Target, a thioredoxin from a PVC group bacterium: MPGRIQEAGANEFDSIVASGVVLVDFWAQWCGPCLMQIPILEKVAQKWGDRVKFVKVNVDQNTSIAARHGIRSIPILLLYKDGRVVRQLVGVQSETALDSVLEAVTAAGS

Starting antibody Fv: VH: QVQLQESGPGLVAPSQSLSITCTVSGFSLTDYAVNWVRQPPGKGLEWLGMIRGSGFTAYNSALKSRLSISKDNSKSQVFLKMNSLHTDDTARYYCARQSSKGMDYWGQGTTLTVSS VL: DIVLTQSPASLSASVGETVTITCRASGNVHGILAWYQQKQGKSPQLLVYSTSYLADGVPSRFSGSGSGTQYSLKINSLQPEDFGSYYCQHYWIPPYTFGGGTKLEIK

In silico complex, binder last:
């Protein structure tokens, strides 16, 4: 759904990130900084939702995805472009920081 | 329907060990962290620790050397073990599910009395 | 560890009054703070989460506010069923901690 953060699990993760620009949020319910990140991502998703897919992956429910990406701490955001990780953002990101990264990855000059 | 229920020994002598079981239903232990919280008679709530869906734990800093939390996902059970009991450990012990909204579901609690 | 200091420790008020309970954190909890109500002989129940959001079924006479290290729970137009104990609790980063509690008694 454009403008919304899609929850993804092992069954659909690889197909979701295979094409386009995808921002993946790794989180868990016990992680206060992750909870702070979610409303920021919802705002960004409203602005970018027709150009960028927004996905969250719960690391407790998806330990195989977390292990494959070497996720050692959360929150962490991975930005995919056409199936490849092009950015890794550690810790809570501001709306401004996310706008800048997404502009760089999606702009005609990138 | 989400439910949590604690069961424990009721009465234990000082210097012994405590083992309390939290049996859950309506959710999977791989999906949510579970907290342990205690309340001495007439006193406030004290967080003891948690076990995450992944199995990793975190503990109250003052009690860490005496606490162990474990679980059996297939039996939907979380276990609290506390060693070297003291009369100050007399309390009602709760388990509570951790969600993004805090501790959204609590068990009814089980009373532990530490007395010789 | 983040220490939460609640005040007052106890409070007497009449039905219909408005009361405010405060919670001060020794470090920034970034709004990741909950309030619990505990009636005599019962388990705690979630009242407010993330500073200001009411848990399901909680009457709108309850409201939470605050930021950083300073948080409040306000109860407008007290009802007889509101007396009991109230606890703040942060869930920013483990270890989690509770405030010392506030006992609300009806005058």
């Amino acid at each position: 759904m454009p403008g919304r953060i899609q929850e993804a699990g092992a069954n659909e993760f690889d197909s979701i990130v295979a094409s386009g620009v995808v921002l993946v949020d790794f989180w868990a319910q016990w992680c206060g900084p992750c909870l702070m990140q979610i409303p920021i991502l919802e705002k960004v998703a409203q602005k970018w939702g027709d150009r960028v897919k927004f996905v969250k992956v719960n690391v407790d429910q998806n330990t195989s995805i977390a292990a494959r990406h070497g996720i050692r701490s959360i929150p962490i955001l991975l930005l995919y472009k056409d199936g490849r990780v092009v950015r890794q953002l550690v810790g809570v990101q501001s709306e401004t920081a996310l706008d800048s990264v997404l502009e760089a990855v999606t702009a005609a000059g990138s | 329907q989400v439910q949590l229920q604690e069961s424990g020994p009721g009465l234990v002598a000082p210097s012994q060990s405590l083992s309390i079981t939290c049996t859950v239903s309506g959710f999977s232990l791989t999906d949510y962290a579970v907290n342990w919280v205690r309340q001495p008679p007439g006193k406030g709530l004290e967080w003891l620790g948690m076990i995450r869906g992944s199995g990793f734990t975190a503990y109250n800093s003052a009690l860490k050397s005496r606490l162990s939390i474990s679980k059996d996902n297939s039996k939907s059970q979380v276990f609290l073990k506390m060693n070297s009991l003291h009369t100050d450990d007399t309390a009602r012990y709760y388990c509570a599910r951790q969600s993004s909204k805090g501790m959204d579901y609590w068990g009814q609690g089980t009373t532990l009395t530490v007395s010789s | 560890d983040i220490v939460l200091t609640q005040s007052p420790a106890s409070l007497s008020a009449s039905v219909g009054e408005t009361v405010t309970i405060t919670c001060r954190a020794s470090g920034n909890v970034h709004g990741i703070l909950a309030w619990y109500q505990q009636k005599q002989g019962k388990s705690p129940q979630l009242l407010v989460y993330s500073t200001s959001y009411l848990a399901d079924g909680v009457p709108s006479r309850f409201s939470g506010s605050g930021s950083g290290t300073q948080y409040s729970l306000k109860i407008n137009s007290l009802q007889p069923e509101d007396f009991g104990s109230y606890y703040c609790q942060h869930y920013w980063i483990p270890p989690y901690t509770f405030g010392g509690g506030t006992k609300l008694e009806i005058k």

The site lay around thioredoxin's active-site motif: strand residue Trp27, loop residues Gln29, Trp30, Cys31, Asp60 and Gln61, and helical residues Gly32, Pro33, Leu35, Met36 and Thr63. Antibody residues are marked HC (heavy chain) or LC (light chain) and numbered sequentially along each chain; unmarked residues are the target's. All structures and binding effects here were computed, not measured, and may be mistaken. Each trial was compared with the template, the best design up to that point.

Trial 1 combined HC D31E and HC S99L. HC Asp31, in CDR-H1, made a backbone hydrogen bond to Gln29 and rested against Gln61, while HC Ser99, in CDR-H3, only grazed Gln29. The variant scored far below the template. No reliable binding pose emerged, so there were no new contacts to interpret, though either larger side chain may have crowded the area around Gln29.

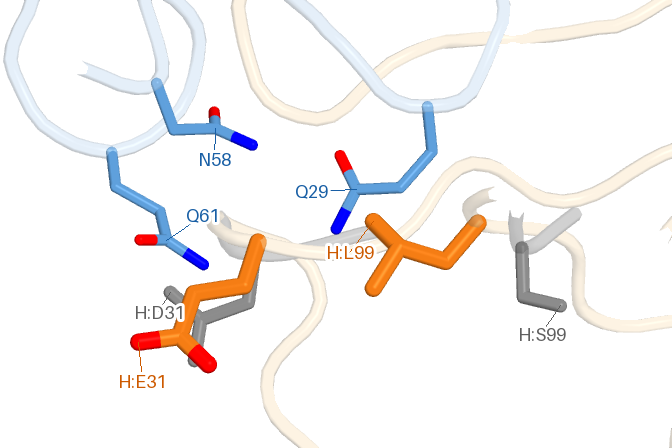
HC S99L and HC D31E, overlaid on the template's pose near Gln29, Asn58 and Gln61, with old side chains gray, new ones orange and target residues blue. In every panel, a dashed line is a polar contact in that particular model; the description keeps to bonds found in a majority of the models.

Trial 2 paired LC I32V with LC I93E. LC Ile32, in CDR-L1, lay against Gly32 and Leu35, and LC Ile93, in CDR-L3, covered Pro33. Together the mutations were expected to reduce affinity sharply, and the pose again became uncertain. A charge beside the nonpolar proline ring was a plausible cause, but was not tested alone.

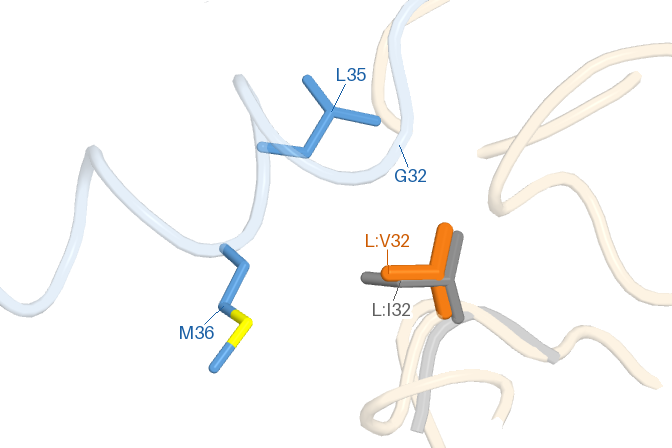
LC I32V with Gly32, Leu35 and Met36.

Trial 3 made LC I93V, shortening the isoleucine on Pro33 by one carbon. It scored about level with the template and was not kept. Valine still reached Pro33, so the extra carbon seemed dispensable.

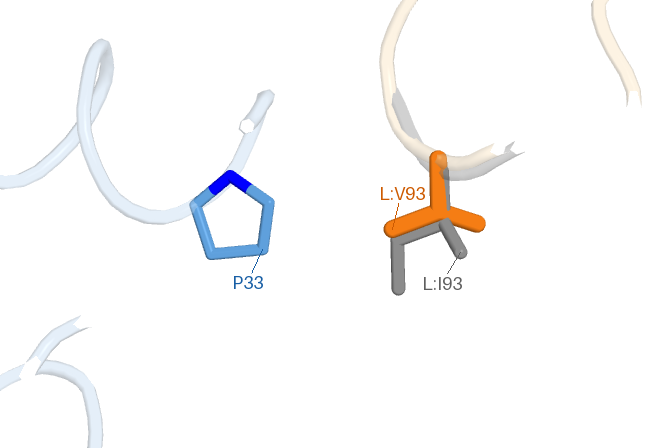
LC I93V beside Pro33.

In trial 4, LC I93V returned alongside HC S100T. The isoleucine touched Pro33, and HC Ser100, in CDR-H3, touched Leu35. This pair scored above the template and replaced it. LC Val93 stayed on Pro33, while HC Thr100 now met Trp27 and Gln29 as well as Leu35. Since the valine alone had been neutral, the gain probably came from threonine, whose added methyl group could fill space while the hydroxyl remained.

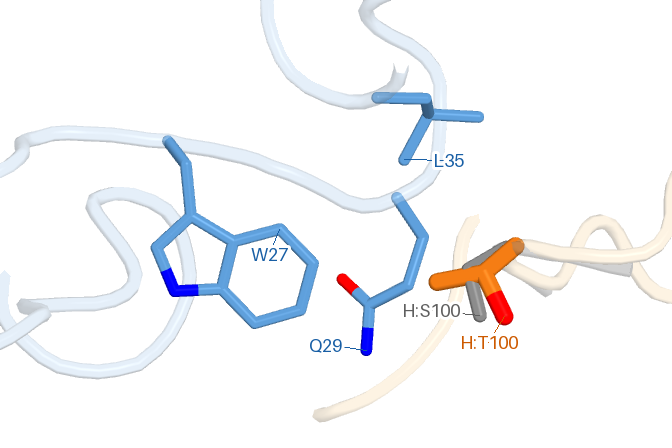
HC S100T among Trp27, Gln29 and Leu35.

Trial 5 introduced HC S54H in CDR-H2, where the serine made a backbone hydrogen bond to Asp60. The mutation was expected to reduce affinity. Histidine kept that bond and gained contact with Trp30, but HC Asp31 lost its bond to Gln29. Accommodating the ring may have disturbed the fit of the neighboring loops.

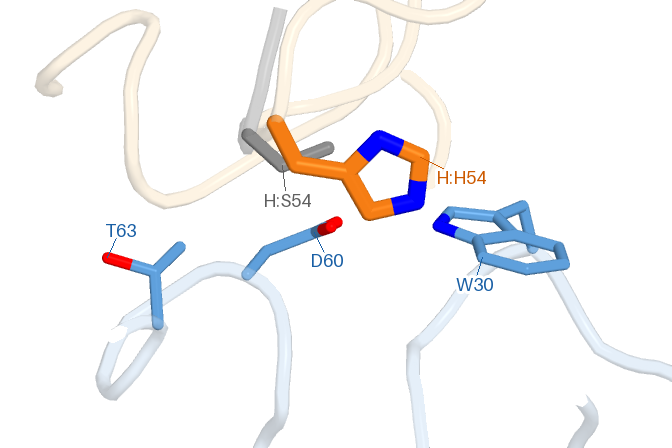
HC S54H with Trp30, Asp60 and Thr63.

Trial 6 brought together HC D31Y and LC Y91F. The aspartate engaged Gln29 and Gln61, and the CDR-L3 tyrosine leaned on Leu35. The result scored below the template. HC Tyr31 spread across Trp27, Gln29, Asn58 and Gln61 and hydrogen-bonded to Gln29, and HC Tyr32 and HC Thr100 also gained interactions with Gln29. However, LC Phe91 left Leu35 and formed a backbone bond with Gly32, while LC Trp92 lost its own. LC Val93 came off Pro33, and HC Thr100 off Trp27. These losses may have outweighed the gains.

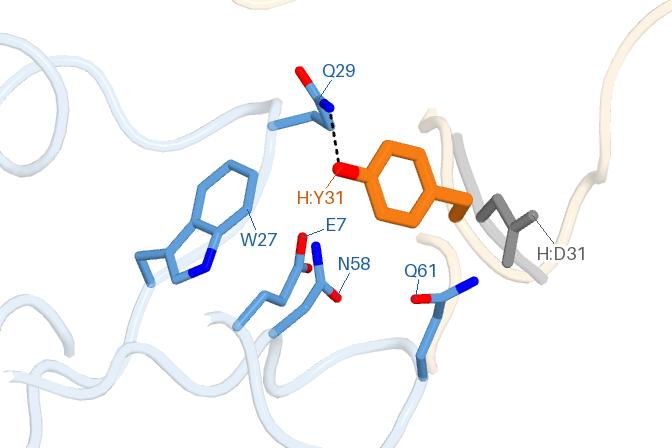
HC D31Y with Trp27, Gln29, Asn58 and Gln61.

For trial 7, HC Y32S and HC S99T altered two residues that only brushed Gln29. A drop in affinity was expected. HC Ser32 had no stable target contact, and HC Thr99 remained marginal. Removing the ring may have left a gap that the threonine did not fill.

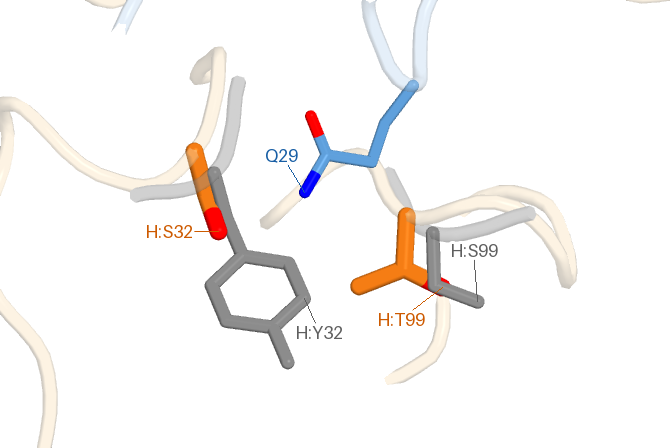
HC S99T and HC Y32S near Gln29.

Trial 8 tested HC D31L with HC S99V, replacing the aspartate at Gln29 and Gln61 and the serine just within reach of Gln29. It scored far below the template, with no dependable pose. Two hydrophobic side chains may have suited these polar surroundings poorly, although their effects could not be separated.

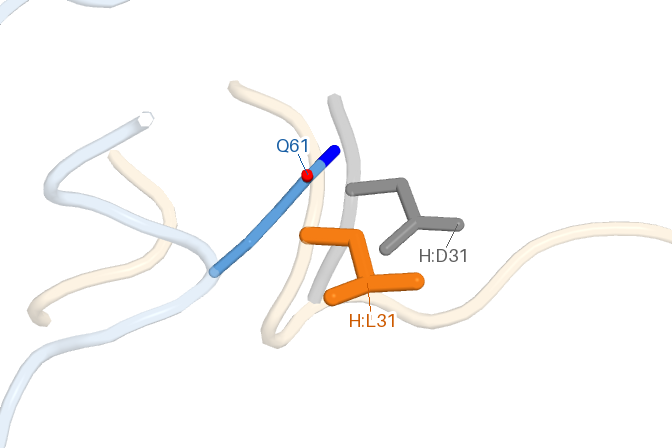
HC D31L beside Gln61.

Trial 9 joined HC T30S to LC I32V. The threonine skimmed Asp60 and Gln61, and the isoleucine sat against Gly32. These trims were expected to reduce affinity. Both new residues kept the same partners, and HC Asp31 lost its bond to Gln29, so the contacts offered no clear explanation. The milder loss than in trial 2 hinted that LC Glu93 had done much of the damage there.

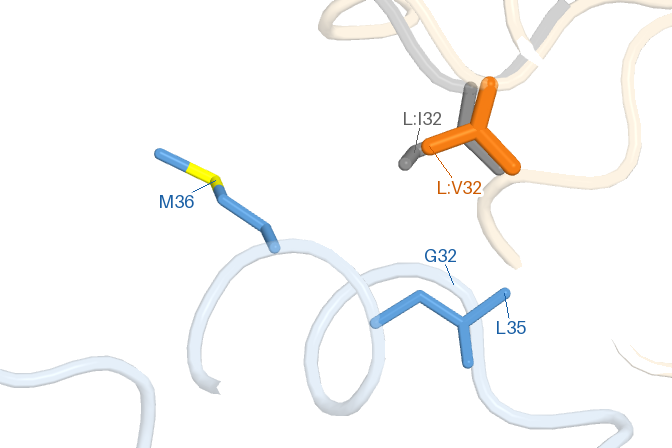
LC I32V with Gly32, Leu35 and Met36.

Trial 10 made HC Y32L, replacing the CDR-H1 tyrosine that had little contact with Gln29. The mutation was expected to enhance affinity and entered the template. Leucine settled against Gln29, and the backbone bond of HC Asp31 switched from Gln29 to Gln61. A branched aliphatic side chain probably fitted here better than a broad ring, while offering more surface than serine.

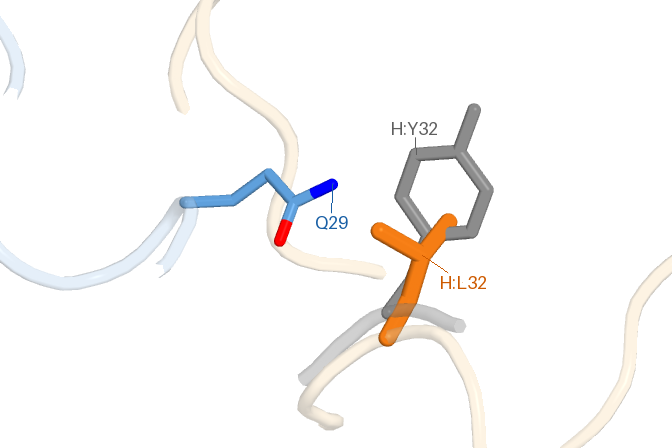
HC Y32L beside Gln29.

Trial 11 was HC D31N, removing the charge from the residue that now touched Gln61 and bonded to it. Predicted affinity was essentially unchanged, and the aspartate stayed. Asparagine still lay against Gln61 but lacked the backbone bond, suggesting that neither the charge nor that bond was essential.

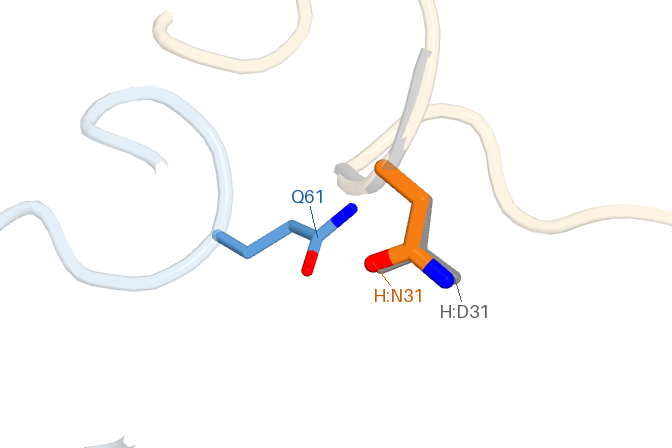
HC D31N beside Gln61.

Trial 12 combined HC F56H and LC Y91H. The CDR-H2 phenylalanine had no consistent target contact, while the tyrosine rested on Leu35. The variant scored above the template, and both histidines were carried forward. HC His56 remained clear of the target, and LC His91 only grazed Trp30, Gly32 and Leu35. The contacts did not explain the gain, and neither mutation could be credited alone.

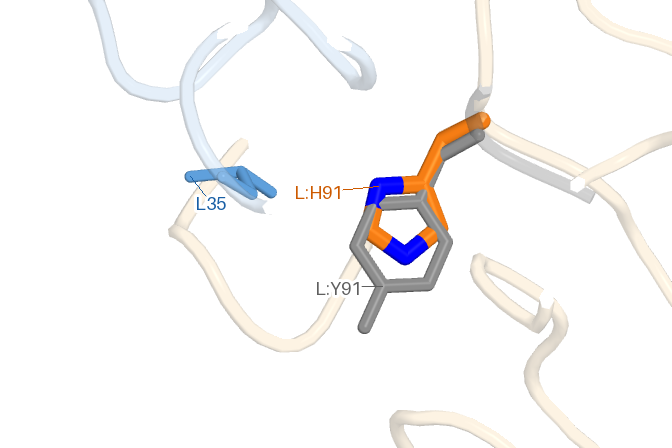
LC Y91H near Leu35.

Trial 13 changed CDR-H2 with HC G53E and HC S54N. The glycine made a backbone hydrogen bond to Asp60, and by now the serine had only slight contact with Asp60 and Thr63. This combination scored below the template. HC Asn54 hydrogen-bonded to Asp60, HC Arg52 formed a salt bridge with it, and LC Pro94 reached Trp30. But HC Glu53 lost the glycine's bond and put a negative charge next to Asp60, and HC Asp31 no longer packed against Gln61. Repulsion plausibly offset the new attractions.

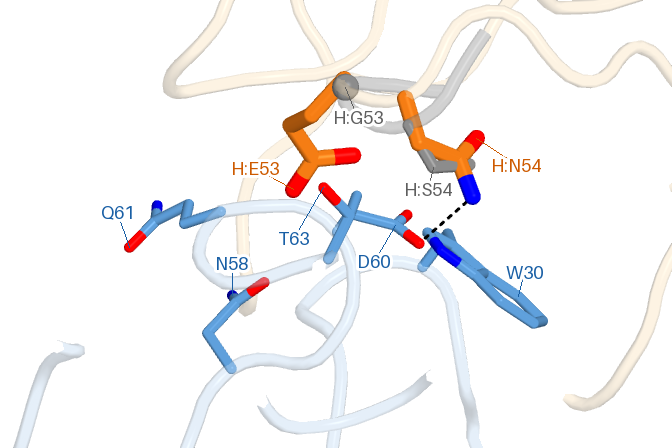
HC G53E and HC S54N with Trp30, Asp60, Gln61 and Thr63.

Trial 14 restored two starting residues through HC L32Y and LC V93I, where leucine contacted Gln29 and valine contacted Pro33. The reversal was expected to reduce affinity. Isoleucine held Pro33, but tyrosine again barely reached Gln29, even though HC Asp31 regained its bond there. Given trials 3 and 10, losing the leucine was the likely cause.

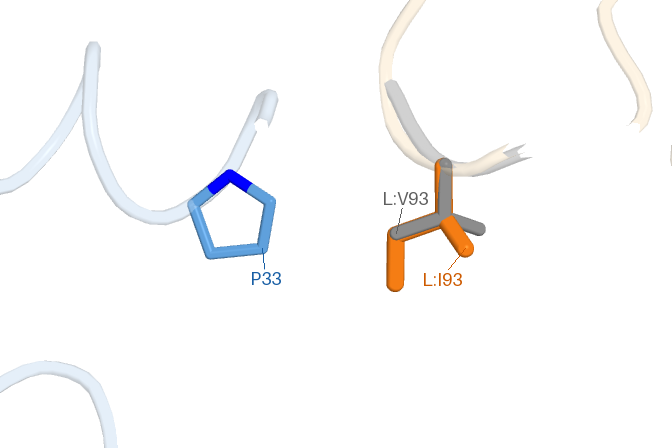
LC V93I beside Pro33.

Trial 15 paired HC S54L with HC T100V. The serine lay at the fringe of Asp60 and Thr63, and the threonine nestled against Trp27, Gln29 and Leu35. The pair scored far below the template. HC Val100 kept those partners and HC Leu54 pressed against Val59, Asp60 and Thr63, while HC Asp31 lost its bond to Gln61. Shielding Asp60 from water, removing the threonine hydroxyl, or both could have been responsible.

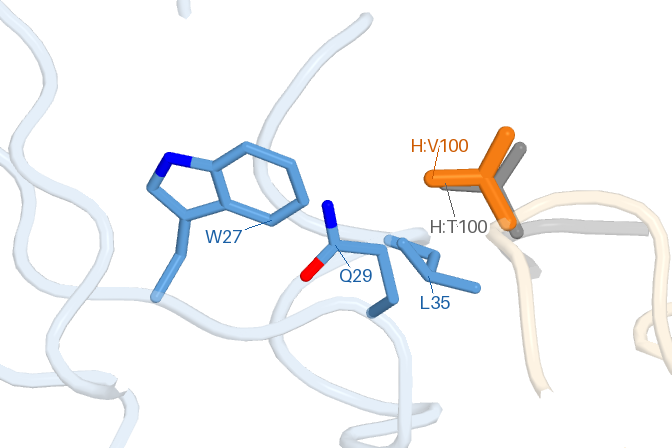
HC T100V among Trp27, Gln29 and Leu35.

Trial 16 made HC R52W, replacing the CDR-H2 arginine that lay against Trp30. A large reduction in affinity was expected. Tryptophan still touched Trp30, but the antibody shifted on the target and HC Asp31 lost its bond to Gln61. The rigid ring probably could not follow the arginine's flexible path, and it also removed a positive charge near Asp60.

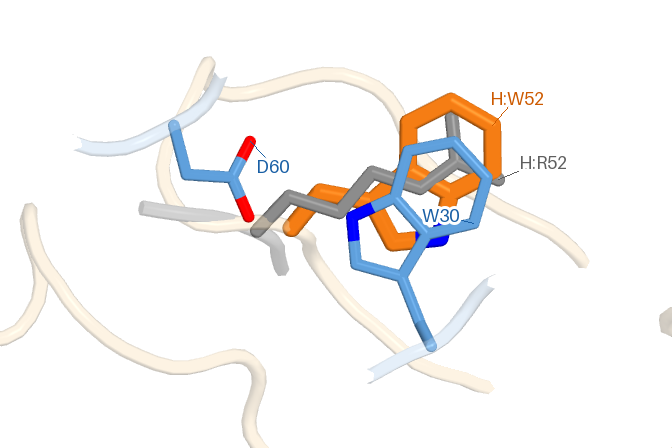
HC R52W with Trp30 and Asp60.

The best design came from trial 12 and carried HC Y32L, F56H and S100T with LC Y91H and I93V. It scored far above the start and had a confidently modelled interface.

Final design: VH: QVQLQESGPGLVAPSQSLSITCTVSGFSLTDLAVNWVRQPPGKGLEWLGMIRGSGHTAYNSALKSRLSISKDNSKSQVFLKMNSLHTDDTARYYCARQSTKGMDYWGQGTTLTVSS VL: DIVLTQSPASLSASVGETVTITCRASGNVHGILAWYQQKQGKSPQLLVYSTSYLADGVPSRFSGSGSGTQYSLKINSLQPEDFGSYYCQHHWVPPYTFGGGTKLEIK

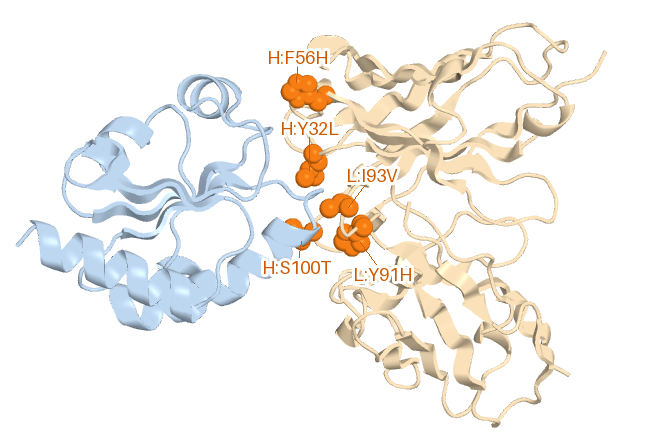
The final complex, with the target pale blue, the antibody pale orange and side chains that differ from the start as orange spheres.

Overall, the predictions favored a binder that surrounded Trp30 and covered the adjoining helix. HC Met50, HC Arg52 and HC Gln98 laid long, flexible side chains against Trp30, and LC Tyr96 hydrogen-bonded to its backbone. LC Trp92 bonded to Gly32 through its backbone and covered Pro33 and Met36, flanked by LC His30 and LC Ile32. Of these, only HC Arg52 and LC Ile32 were varied.

The best-supported preferences were leucine at HC 32 against Gln29 and threonine at HC 100 against Trp27, Gln29 and Leu35. Valine or isoleucine served at LC 93 on Pro33, and aspartate or asparagine at HC 31 by Gln61. The histidines at HC 56 and LC 91 were favored only as a pair.

The predictions argued against tryptophan at HC 52 and for keeping HC Gly53 and HC Ser54 small beside Asp60. On evidence from paired mutations only, they also discouraged acidic residues facing Asp60 or Pro33, and bulkier replacements at HC 31 and HC 99. Extra contacts alone were a poor guide, since several variants gained them and still scored below the template.